Reading side chains in a minibinder for ribosome-recycling factor

A loop tyrosine, offering both an aromatic ring to lean on and a backbone to pair with, marks this site on the ribosome-recycling factor of Clostridia. Here it faces a 93-residue minibinder. All structures and binding effects below are computed, and none has been tested by experiment.

Target sequence: MKFETAHTKEKMQKSVAAFESNLSTIRASQANAAVVSKVTFEYYGTPTRIVDMASVSVSDAKTLTISPYDRSTLKEMVKAIYASDIGITPTDDGTVIRLIFPQLTEEHRKSLAKQIQKTAEDARVAIRNIRRDANEEIKKAKKDGDMTEDEQKSSEKSVQDLTDTFIKEIDSITAKKEKEIMQI

Starting binder: GDFEIIYSYRYGEDEEKSKEILELAEKILKELPDAKVVEEKPTDFVLPNAKEPVEATVYVIEFKYKGKKYQLILTLDKENKVLLMFNFILLNQ

Folding the sequences together gives this model.
């Protein structure tokens, strides 16, 4: 009787899903326009949203550029951003305002990469443990007379093929996450 | 001390709307006895896709209507012919 791999596959799928969930908690911040969406400044006595009175654009991965339509509003916008809770000190050149988002330090980036690799290795260990348990079930079934030697070899091959598939998936997910971190 | 922006316009939107806004502002100033220009200030305004700003004037008009206080903020070009920006605000008191 050949070993049915559906249950083993399900366990491995759940392990990869848990791995992906764990990786999602590892985040890298980037410049984005939403950071200033709620910031208001005084415009002729009325609190007015910066985004209604300026062009807001992401000029590179770490820089948000704010170009006031009315140049006379520049100083009040800078003051409002400075006083806000966004945690980024604005700079200006008299024409546009720039928010430069903190770069990850090399030390912090290395720490995130190490955390990603540790999480991936734990997931690989989980996959290999599921393989070990499946192979023990196969060995017992053969010993109990429920499986021939040929059926045992075929079943162990099937479990190994599943293992290889999910290890490759973990490796692919890991590489993608590392590349995401390096692009900041 | 709240406010509510009722309507806004920026240059490059519907040209018919800009004409209606200018006509409304003139009508308010002519017909409502409490309506007045409370600010008139020069500024430099950046048009969409422009490399250089244009000279402009900001007019702030305040008026009362049916027990509520309102503010119009109009930015016009140097000749007062082209509406560059407009905000219509209910001043909550």
């Amino acid at each position: 009787m050949k070993f049915e791999t559906a249950h083993t596959k399900e366990k491995m799928q759940k392990s990869v899903a848990a791995f992906e969930s764990n990786l999602s908690t590892i985040r890298a911040s980037q410049a984005n326009a939403a950071v200033v969406s709620k910031v208001t400044f005084e415009y002729y006595g009325t609190p007015t949203r910066i985004v209604d009175m300026a062009s807001v654009s992401v000029s590179d991965a770490k820089t948000l550029t704010i170009s006031p339509y009315d140049r006379s509003t520049l100083k009040e916008m800078v003051k409002a951003i400075y006083a806000s809770d966004i945690g980024i000190t604005p700079t200006d050149d008299g024409t546009v305002i720039r928010l430069i988002f903190p770069q990850l330090t090399e030390e912090h980036r290395k720490s995130l990469a190490k955390q990603i690799q540790k999480t991936a290795e734990d997931a690989r260990v989980a996959i290999r443990n599921i393989r070990r348990d499946a192979n023990e079930e196969i060995k017992k079934a053969k010993k109990d007379g429920d499986m021939t030697e040929d059926e045992q070899k075929s079943s162990e091959k099937s479990v190994q093929d599943l293992t290889d598939t999910f290890i490759k998936e973990i490796d692919s997910i890991t590489a993608k996450k590392e590349k995401e971190i390096m692009q900041i | 001390g709240d406010f509510e922006i009722i309507y806004s316009y920026r240059y490059g939107e519907d040209e018919e709307k800009s004409k209606e806004i200018l006509e409304l502002a003139e009508k308010i100033l002519k017909e409502l006895p409490d309506a007045k220009v409370v600010e008139e200030k020069p500024t430099d305004f950046v048009l969409p896709n422009a490399k250089e700003p244009v000279e402009a004037t900001v007019y702030v008009i305040e008026f009362k209507y049916k027990g509520k206080k309102y503010q119009l903020i109009l930015t016009l070009d140097k000749e007062n012919k082209v509406l560059l920006m407009f905000n219509f605000i209910l001043l909550n008191q």

In the starting model, the binder's second strand and the following loop run along target Tyr69, Asp70 and Arg71, while other side chains of its sheet meet target Tyr43, Tyr44, Thr46, Pro47 and Met53. Each round alters the running best, initially this design, and is judged against it.

What does Glu39Leu + Val58Tyr do? It is predicted to diminish binding sharply. Binder Glu39 and Val58, on the second and third strands, both rest against target Tyr44, and the variant cannot be placed reliably on the target. A tyrosine may be too large for the valine's space, but its effect cannot be separated from the loss of the glutamate.

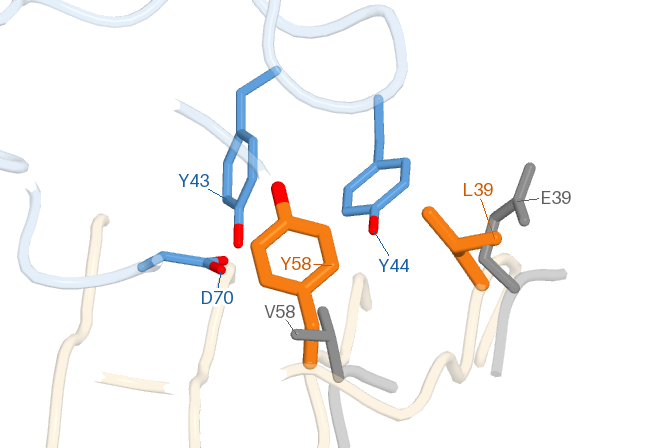
Val58Tyr + Glu39Leu near target Tyr43, Tyr44 and Asp70, with old side chains in gray, new ones in orange and target residues in blue. Only one of the repeated predictions is pictured each time, with dashes for its possible hydrogen bonds; the discussion ignores those that don't recur across predictions.

How does Phe45Tyr, which adds a hydroxyl on the second strand, fare? This substitution is predicted to diminish binding. Either ring lies against target Tyr69 and Asp70, so the contacts do not explain the difference. One possibility is that the hydroxyl sheds water without finding a hydrogen-bond partner in return.

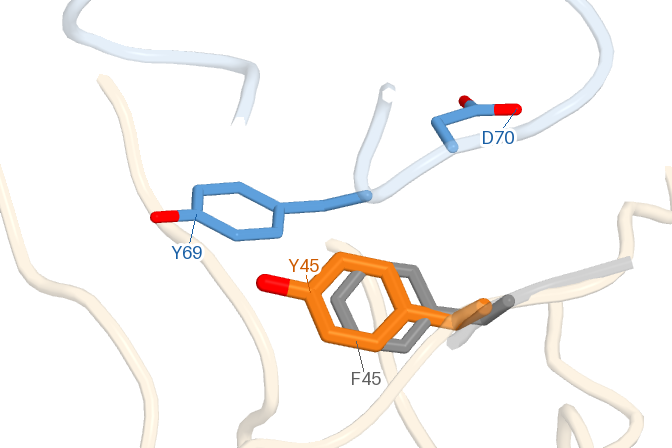
Phe45Tyr beside target Tyr69 and Asp70.

What follows from Lys41Tyr + Phe45Val + Val58Ala? Predicted binding is greatly diminished. Beforehand, binder Lys41 grazes target Tyr44, Val58 sits against that ring, and Phe45 covers target Tyr69 and Asp70. Afterward there is no dependable model of the complex. Shrinking both hydrophobic side chains may remove too much packing, though the new tyrosine could also contribute.

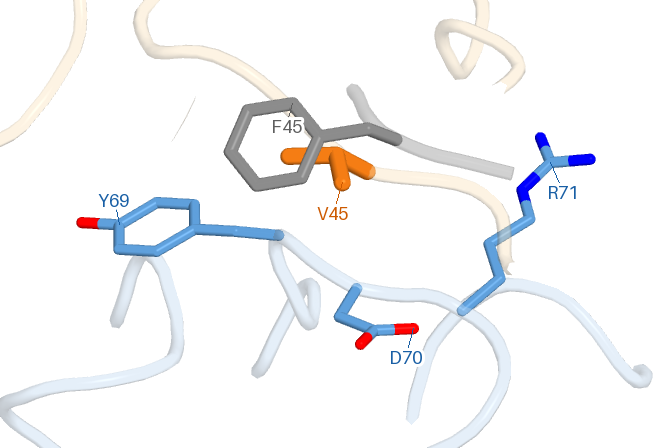
Phe45Val, with the variant laid onto the earlier design's pose, near target Tyr69, Asp70 and Arg71.

And Thr43Asn + Phe45Val + Gln71Asn? Binding is predicted to stay about the same, and the start remains the running best. Binder Asn43 still touches target Asp70 but hydrogen-bonds to target Tyr44 instead. Binder Val45 keeps target Tyr69 and loses Asp70, while Asn71 keeps the bond to target Thr46 but not to the Tyr44 backbone.

Elsewhere, binder Asp44 and Pro53 let go of target Arg71, and the first strand picks up target Thr40, Arg49 and Asp52. These gains may offset the losses. Valine at binder position 45 is evidently tolerable in some company.

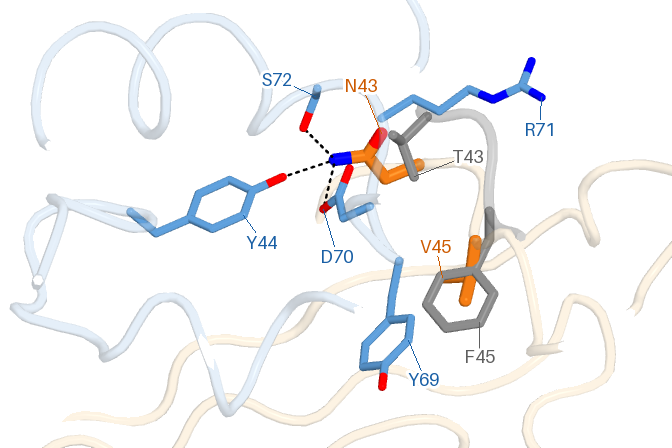
Thr43Asn + Phe45Val among target Tyr44, Tyr69, Asp70, Arg71 and Ser72.

What is the effect of Arg10Ser on the first strand? On its own, it is predicted to diminish binding severely. Binder Arg10 both lies against target Tyr69 and hydrogen-bonds to it, whereas the serine variant has no convincing docked arrangement. Serine can form hydrogen bonds too, so the likely problem is its short reach and small packing surface.

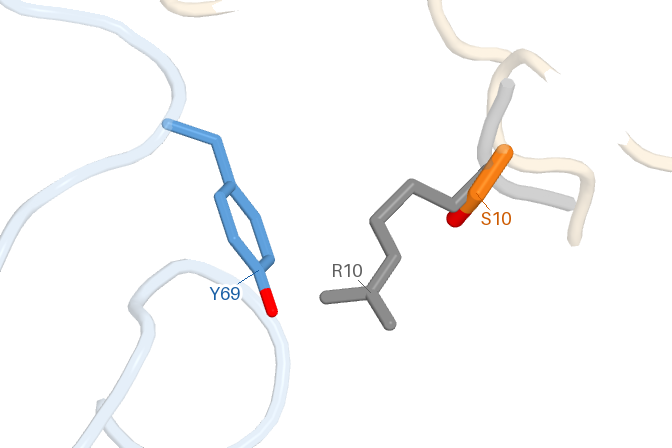
Arg10Ser next to target Tyr69.

Where does Phe3Tyr + Thr43Asp + Pro53Ser lead? The combination is predicted to diminish binding greatly. In the running best, binder Phe3 meets target Thr46 and Pro47, Thr43 hydrogen-bonds to target Asp70, and the loop residue Pro53 leans on target Arg71. The variant's placement is too uncertain to give new contacts. An aspartate facing Asp70 could be repelled, but this round does not isolate it.

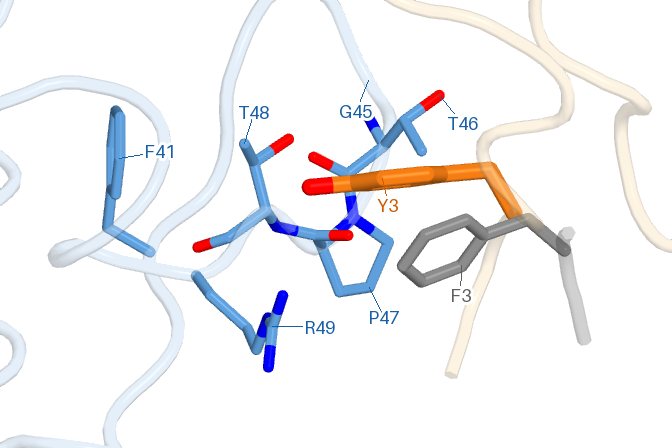
Phe3Tyr, with the variant superposed on the earlier design's pose, near target Thr46, Pro47 and Thr48.

How about Thr43Lys + Ile89Tyr? The pair is predicted to diminish binding. Binder Lys43 trades threonine's hydrogen bond to target Asp70 for a salt bridge and bonds to target Tyr44 and Ser72. On the fifth strand, however, Ile89's packing against target Thr46 gives way to a tyrosine that only skims Thr46 and Thr48. Nearby contacts shuffle as well, with binder Glu40 replacing Glu39 against target Tyr44. An added salt bridge does not guarantee a net gain when packing changes with it.

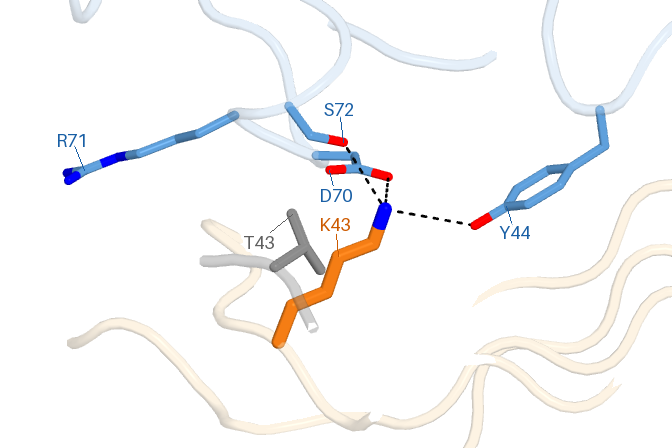
Thr43Lys with target Tyr44, Asp70, Arg71 and Ser72.

What happens with Gln71Arg on the binder's fourth strand? It is predicted to boost binding strongly, and the variant becomes the running best. Like the glutamine, the arginine hydrogen-bonds to target Thr46 and the backbone of target Tyr44. Elsewhere, binder Thr43 gains a bond to target Ser72. So modest a change in contacts hardly explains the size of the effect, though a longer, charged donor may reach the same partners with better geometry.

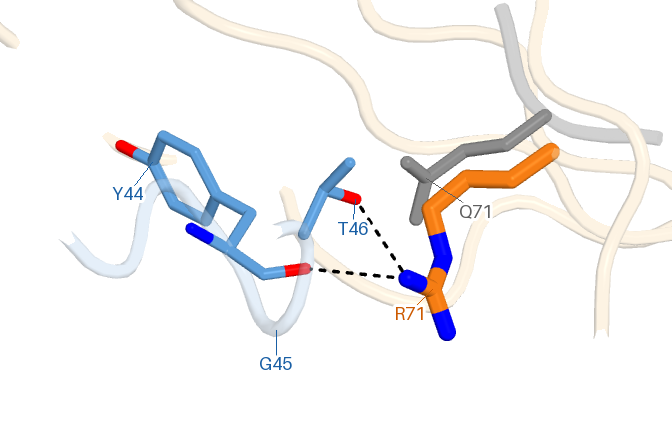
Gln71Arg beside target Tyr44, Gly45 and Thr46.

What comes of Ile5Leu + Phe86Leu? Together they are predicted to boost binding, and both are carried forward. Binder position 5, on the first strand, shifts from brushing target Pro47 to brushing Asp52. Position 86, on the fifth, makes no persistent target contact with either side chain. The contacts leave the gain unexplained, and a better fit within the binder's own sheet is only a conjecture.

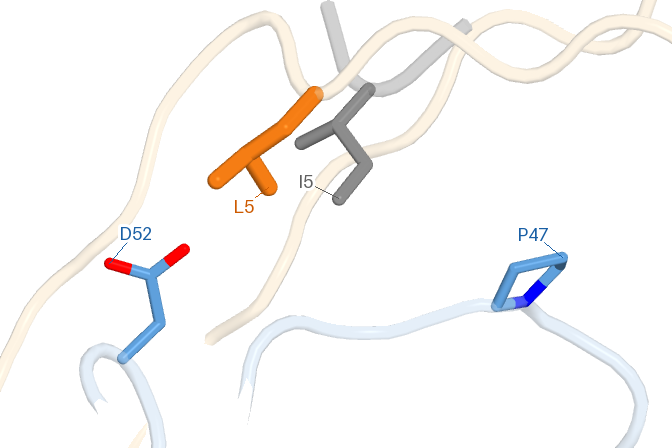
Ile5Leu near target Pro47 and Asp52.

How does the design respond to Arg10Leu + Asp44Glu + Val46Gln? The set is predicted to boost binding and joins the running best. Binder Leu10 preserves the packing against target Tyr69 while giving up arginine's hydrogen bond, which by now goes to the backbone of target Asp52. Binder Glu44 keeps its backbone pairing and packing with target Arg71 and adds a salt bridge, plausibly through its extra reach. Binder Gln46 pairs with the target Tyr69 backbone just as valine does.

Binder Pro48, Leu84 and Leu86 also settle against target Tyr69, Met53 and Tyr43, respectively, while the contact with target Pro47 and the bonds to target Ser72 and the Tyr44 backbone lapse. No single substitution can claim the gain, but position 10 appears able to do without a hydrogen bond.

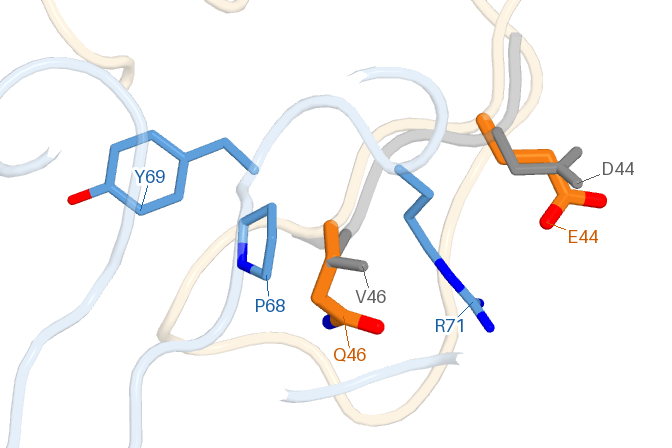
Asp44Glu + Val46Gln alongside target Pro68, Tyr69 and Arg71.

What does Glu44Asn + Leu84Ala do? Predicted binding hardly moves, and the running best stands. Binder Asn44 loses the salt bridge to target Arg71 but retains the backbone bond and packing, and Ala84 falls short of target Met53. This suggests that neither the salt bridge nor the leucine's contact is essential.

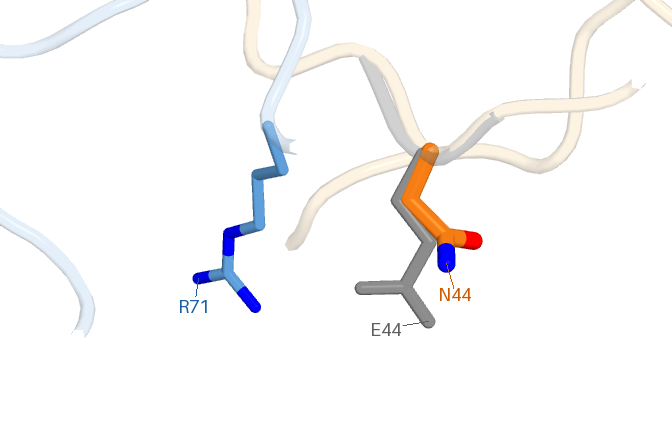
Glu44Asn facing target Arg71.

What about Thr43Trp + Leu86Ile? These substitutions are predicted to diminish binding steeply. Binder Thr43 fits against target Asp70 with a hydrogen bond, and Leu86 touches target Tyr43 and Met53, but the variant yields no trustworthy complex. The bulky indole may crowd the target loop, or isoleucine's branching near the backbone may spoil the leucine's fit.

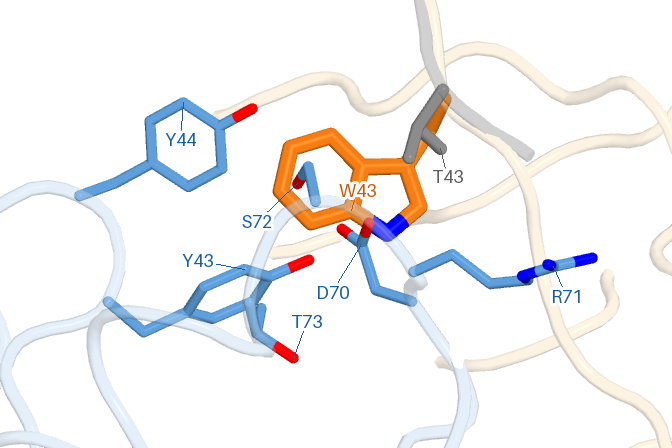
Thr43Trp, with the variant overlaid on the earlier design's pose, near target Tyr44, Asp70, Arg71 and Ser72.

How does Gln46Lys + Arg71Lys compare? It is predicted to leave binding essentially unchanged and is not kept. Binder Lys46 maintains the backbone bond to target Tyr69, which does not use the side chain. Binder Lys71 touches target Thr46 rather than bonding to it, and bonds to the Tyr44 backbone instead. Binder Ile73 gains target Tyr44 as Pro53 loses target Arg71. Either long, positive side chain seems to serve at binder position 71.

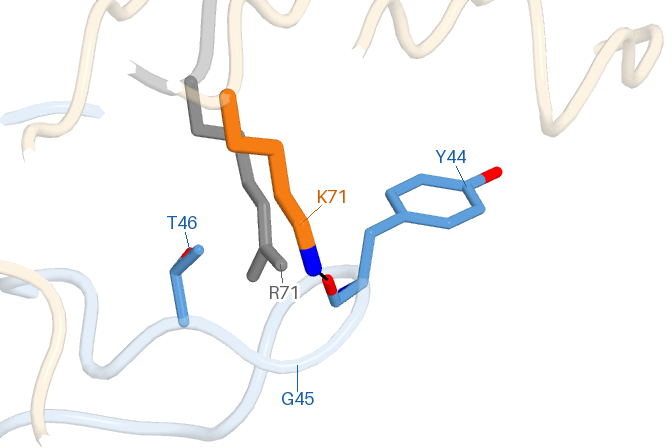
Arg71Lys by target Tyr44, Gly45 and Thr46.

And Gln46Lys + Leu84Phe? No appreciable change in binding is predicted, so the running best stays. The backbone bond from binder position 46 persists, and Phe84 reaches target Tyr69 as well as the Met53 that leucine touches. Taken with the alanine variant, this suggests that size matters little at binder position 84.

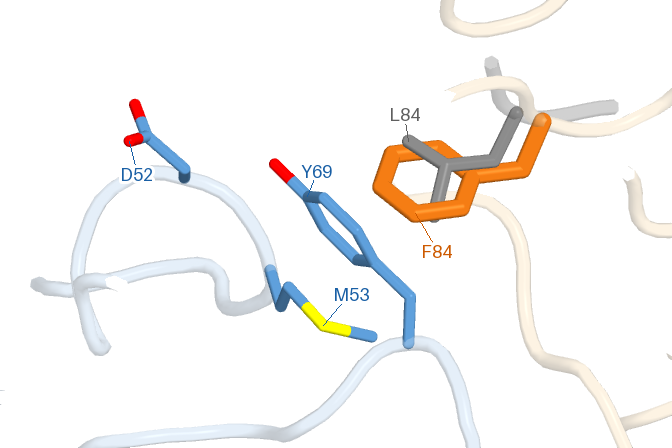
Leu84Phe near target Asp52, Met53 and Tyr69.

What results from Leu10Phe + Phe88Ser? This pair is predicted to diminish binding. Binder Phe10 lies against target Tyr69 as leucine does. On the fifth strand, Ser88 replaces a ring spanning target Thr46 and Thr48 with a hydrogen bond to Thr46. Binder Arg71 switches its bond from target Thr46 to the Tyr44 backbone, and among other shifts binder Leu86 loses target Met53. Uncovering the threonines is a plausible cost, although Phe10 may share responsibility.

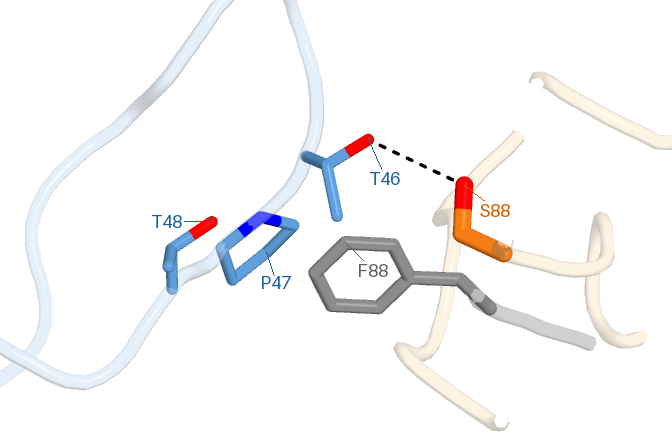
Phe88Ser beside target Thr46, Pro47 and Thr48.

What does Ile73Leu do on the fourth strand? Binding is predicted to remain about level, and the substitution is not retained. Isoleucine contacts target Tyr43, and leucine contacts both Tyr43 and Tyr44. These similarly sized hydrophobic side chains appear interchangeable here.

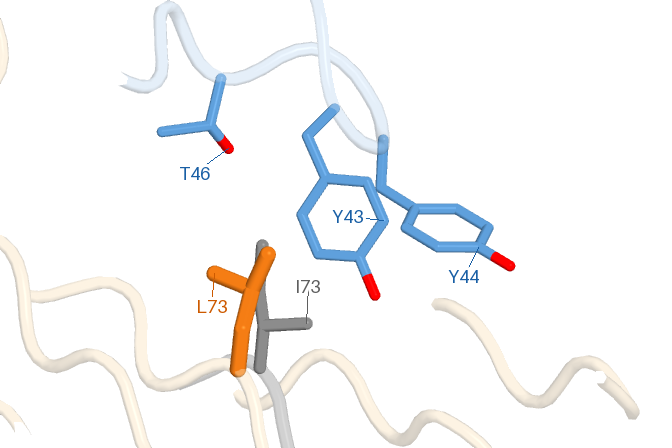
Ile73Leu with target Tyr43, Tyr44 and Thr46.

The best design overall carries Ile5Leu + Arg10Leu + Asp44Glu + Val46Gln + Gln71Arg + Phe86Leu. Together these are predicted to boost binding greatly over the start, and the interface is modeled with confidence.

Final binder: GDFELIYSYLYGEDEEKSKEILELAEKILKELPDAKVVEEKPTEFQLPNAKEPVEATVYVIEFKYKGKKYRLILTLDKENKVLLMLNFILLNQ

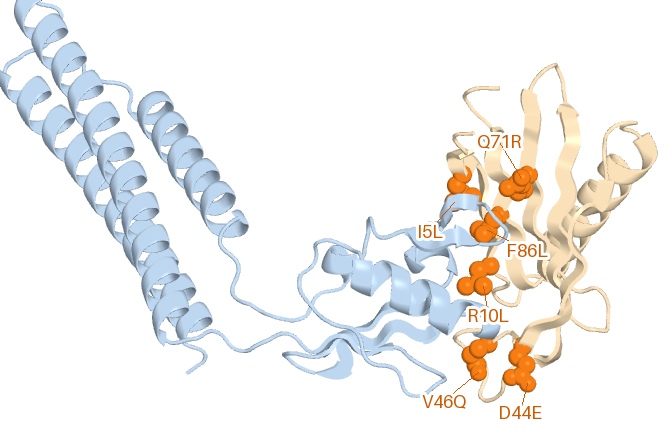
The whole final complex, with the target in pale blue, the binder in pale orange and side chains that differ from the start as orange spheres.

The predictions favor a binder that engages both of the target's tyrosine-bearing loops. At target Tyr44 and Thr46, the clearest preference is for a long, positive hydrogen-bond donor at binder position 71, either arginine or apparently lysine. Around it, binder Val58 and Val60 meet target Tyr44, isoleucine or leucine at 73 meets target Tyr43, Leu86 spans target Tyr43 and Met53, and Phe3 and Phe88 cover target Thr46.

Along target Tyr69 to Arg71, the favored design has a side chain at binder position 10 long enough to pack against the tyrosine, such as leucine, with phenylalanine at 45 and a small, neutral polar residue at 43. Binder positions 44 and 46 pair with the target through their backbones and, like 84, accept varied side chains.

The predictions argue directly against serine at binder position 10 and tyrosine at 45. With less certainty, since each comes with other substitutions, they also disfavor a charged or bulky residue at 43, a much larger or smaller one at 58, serine at 88 and tyrosine at 89.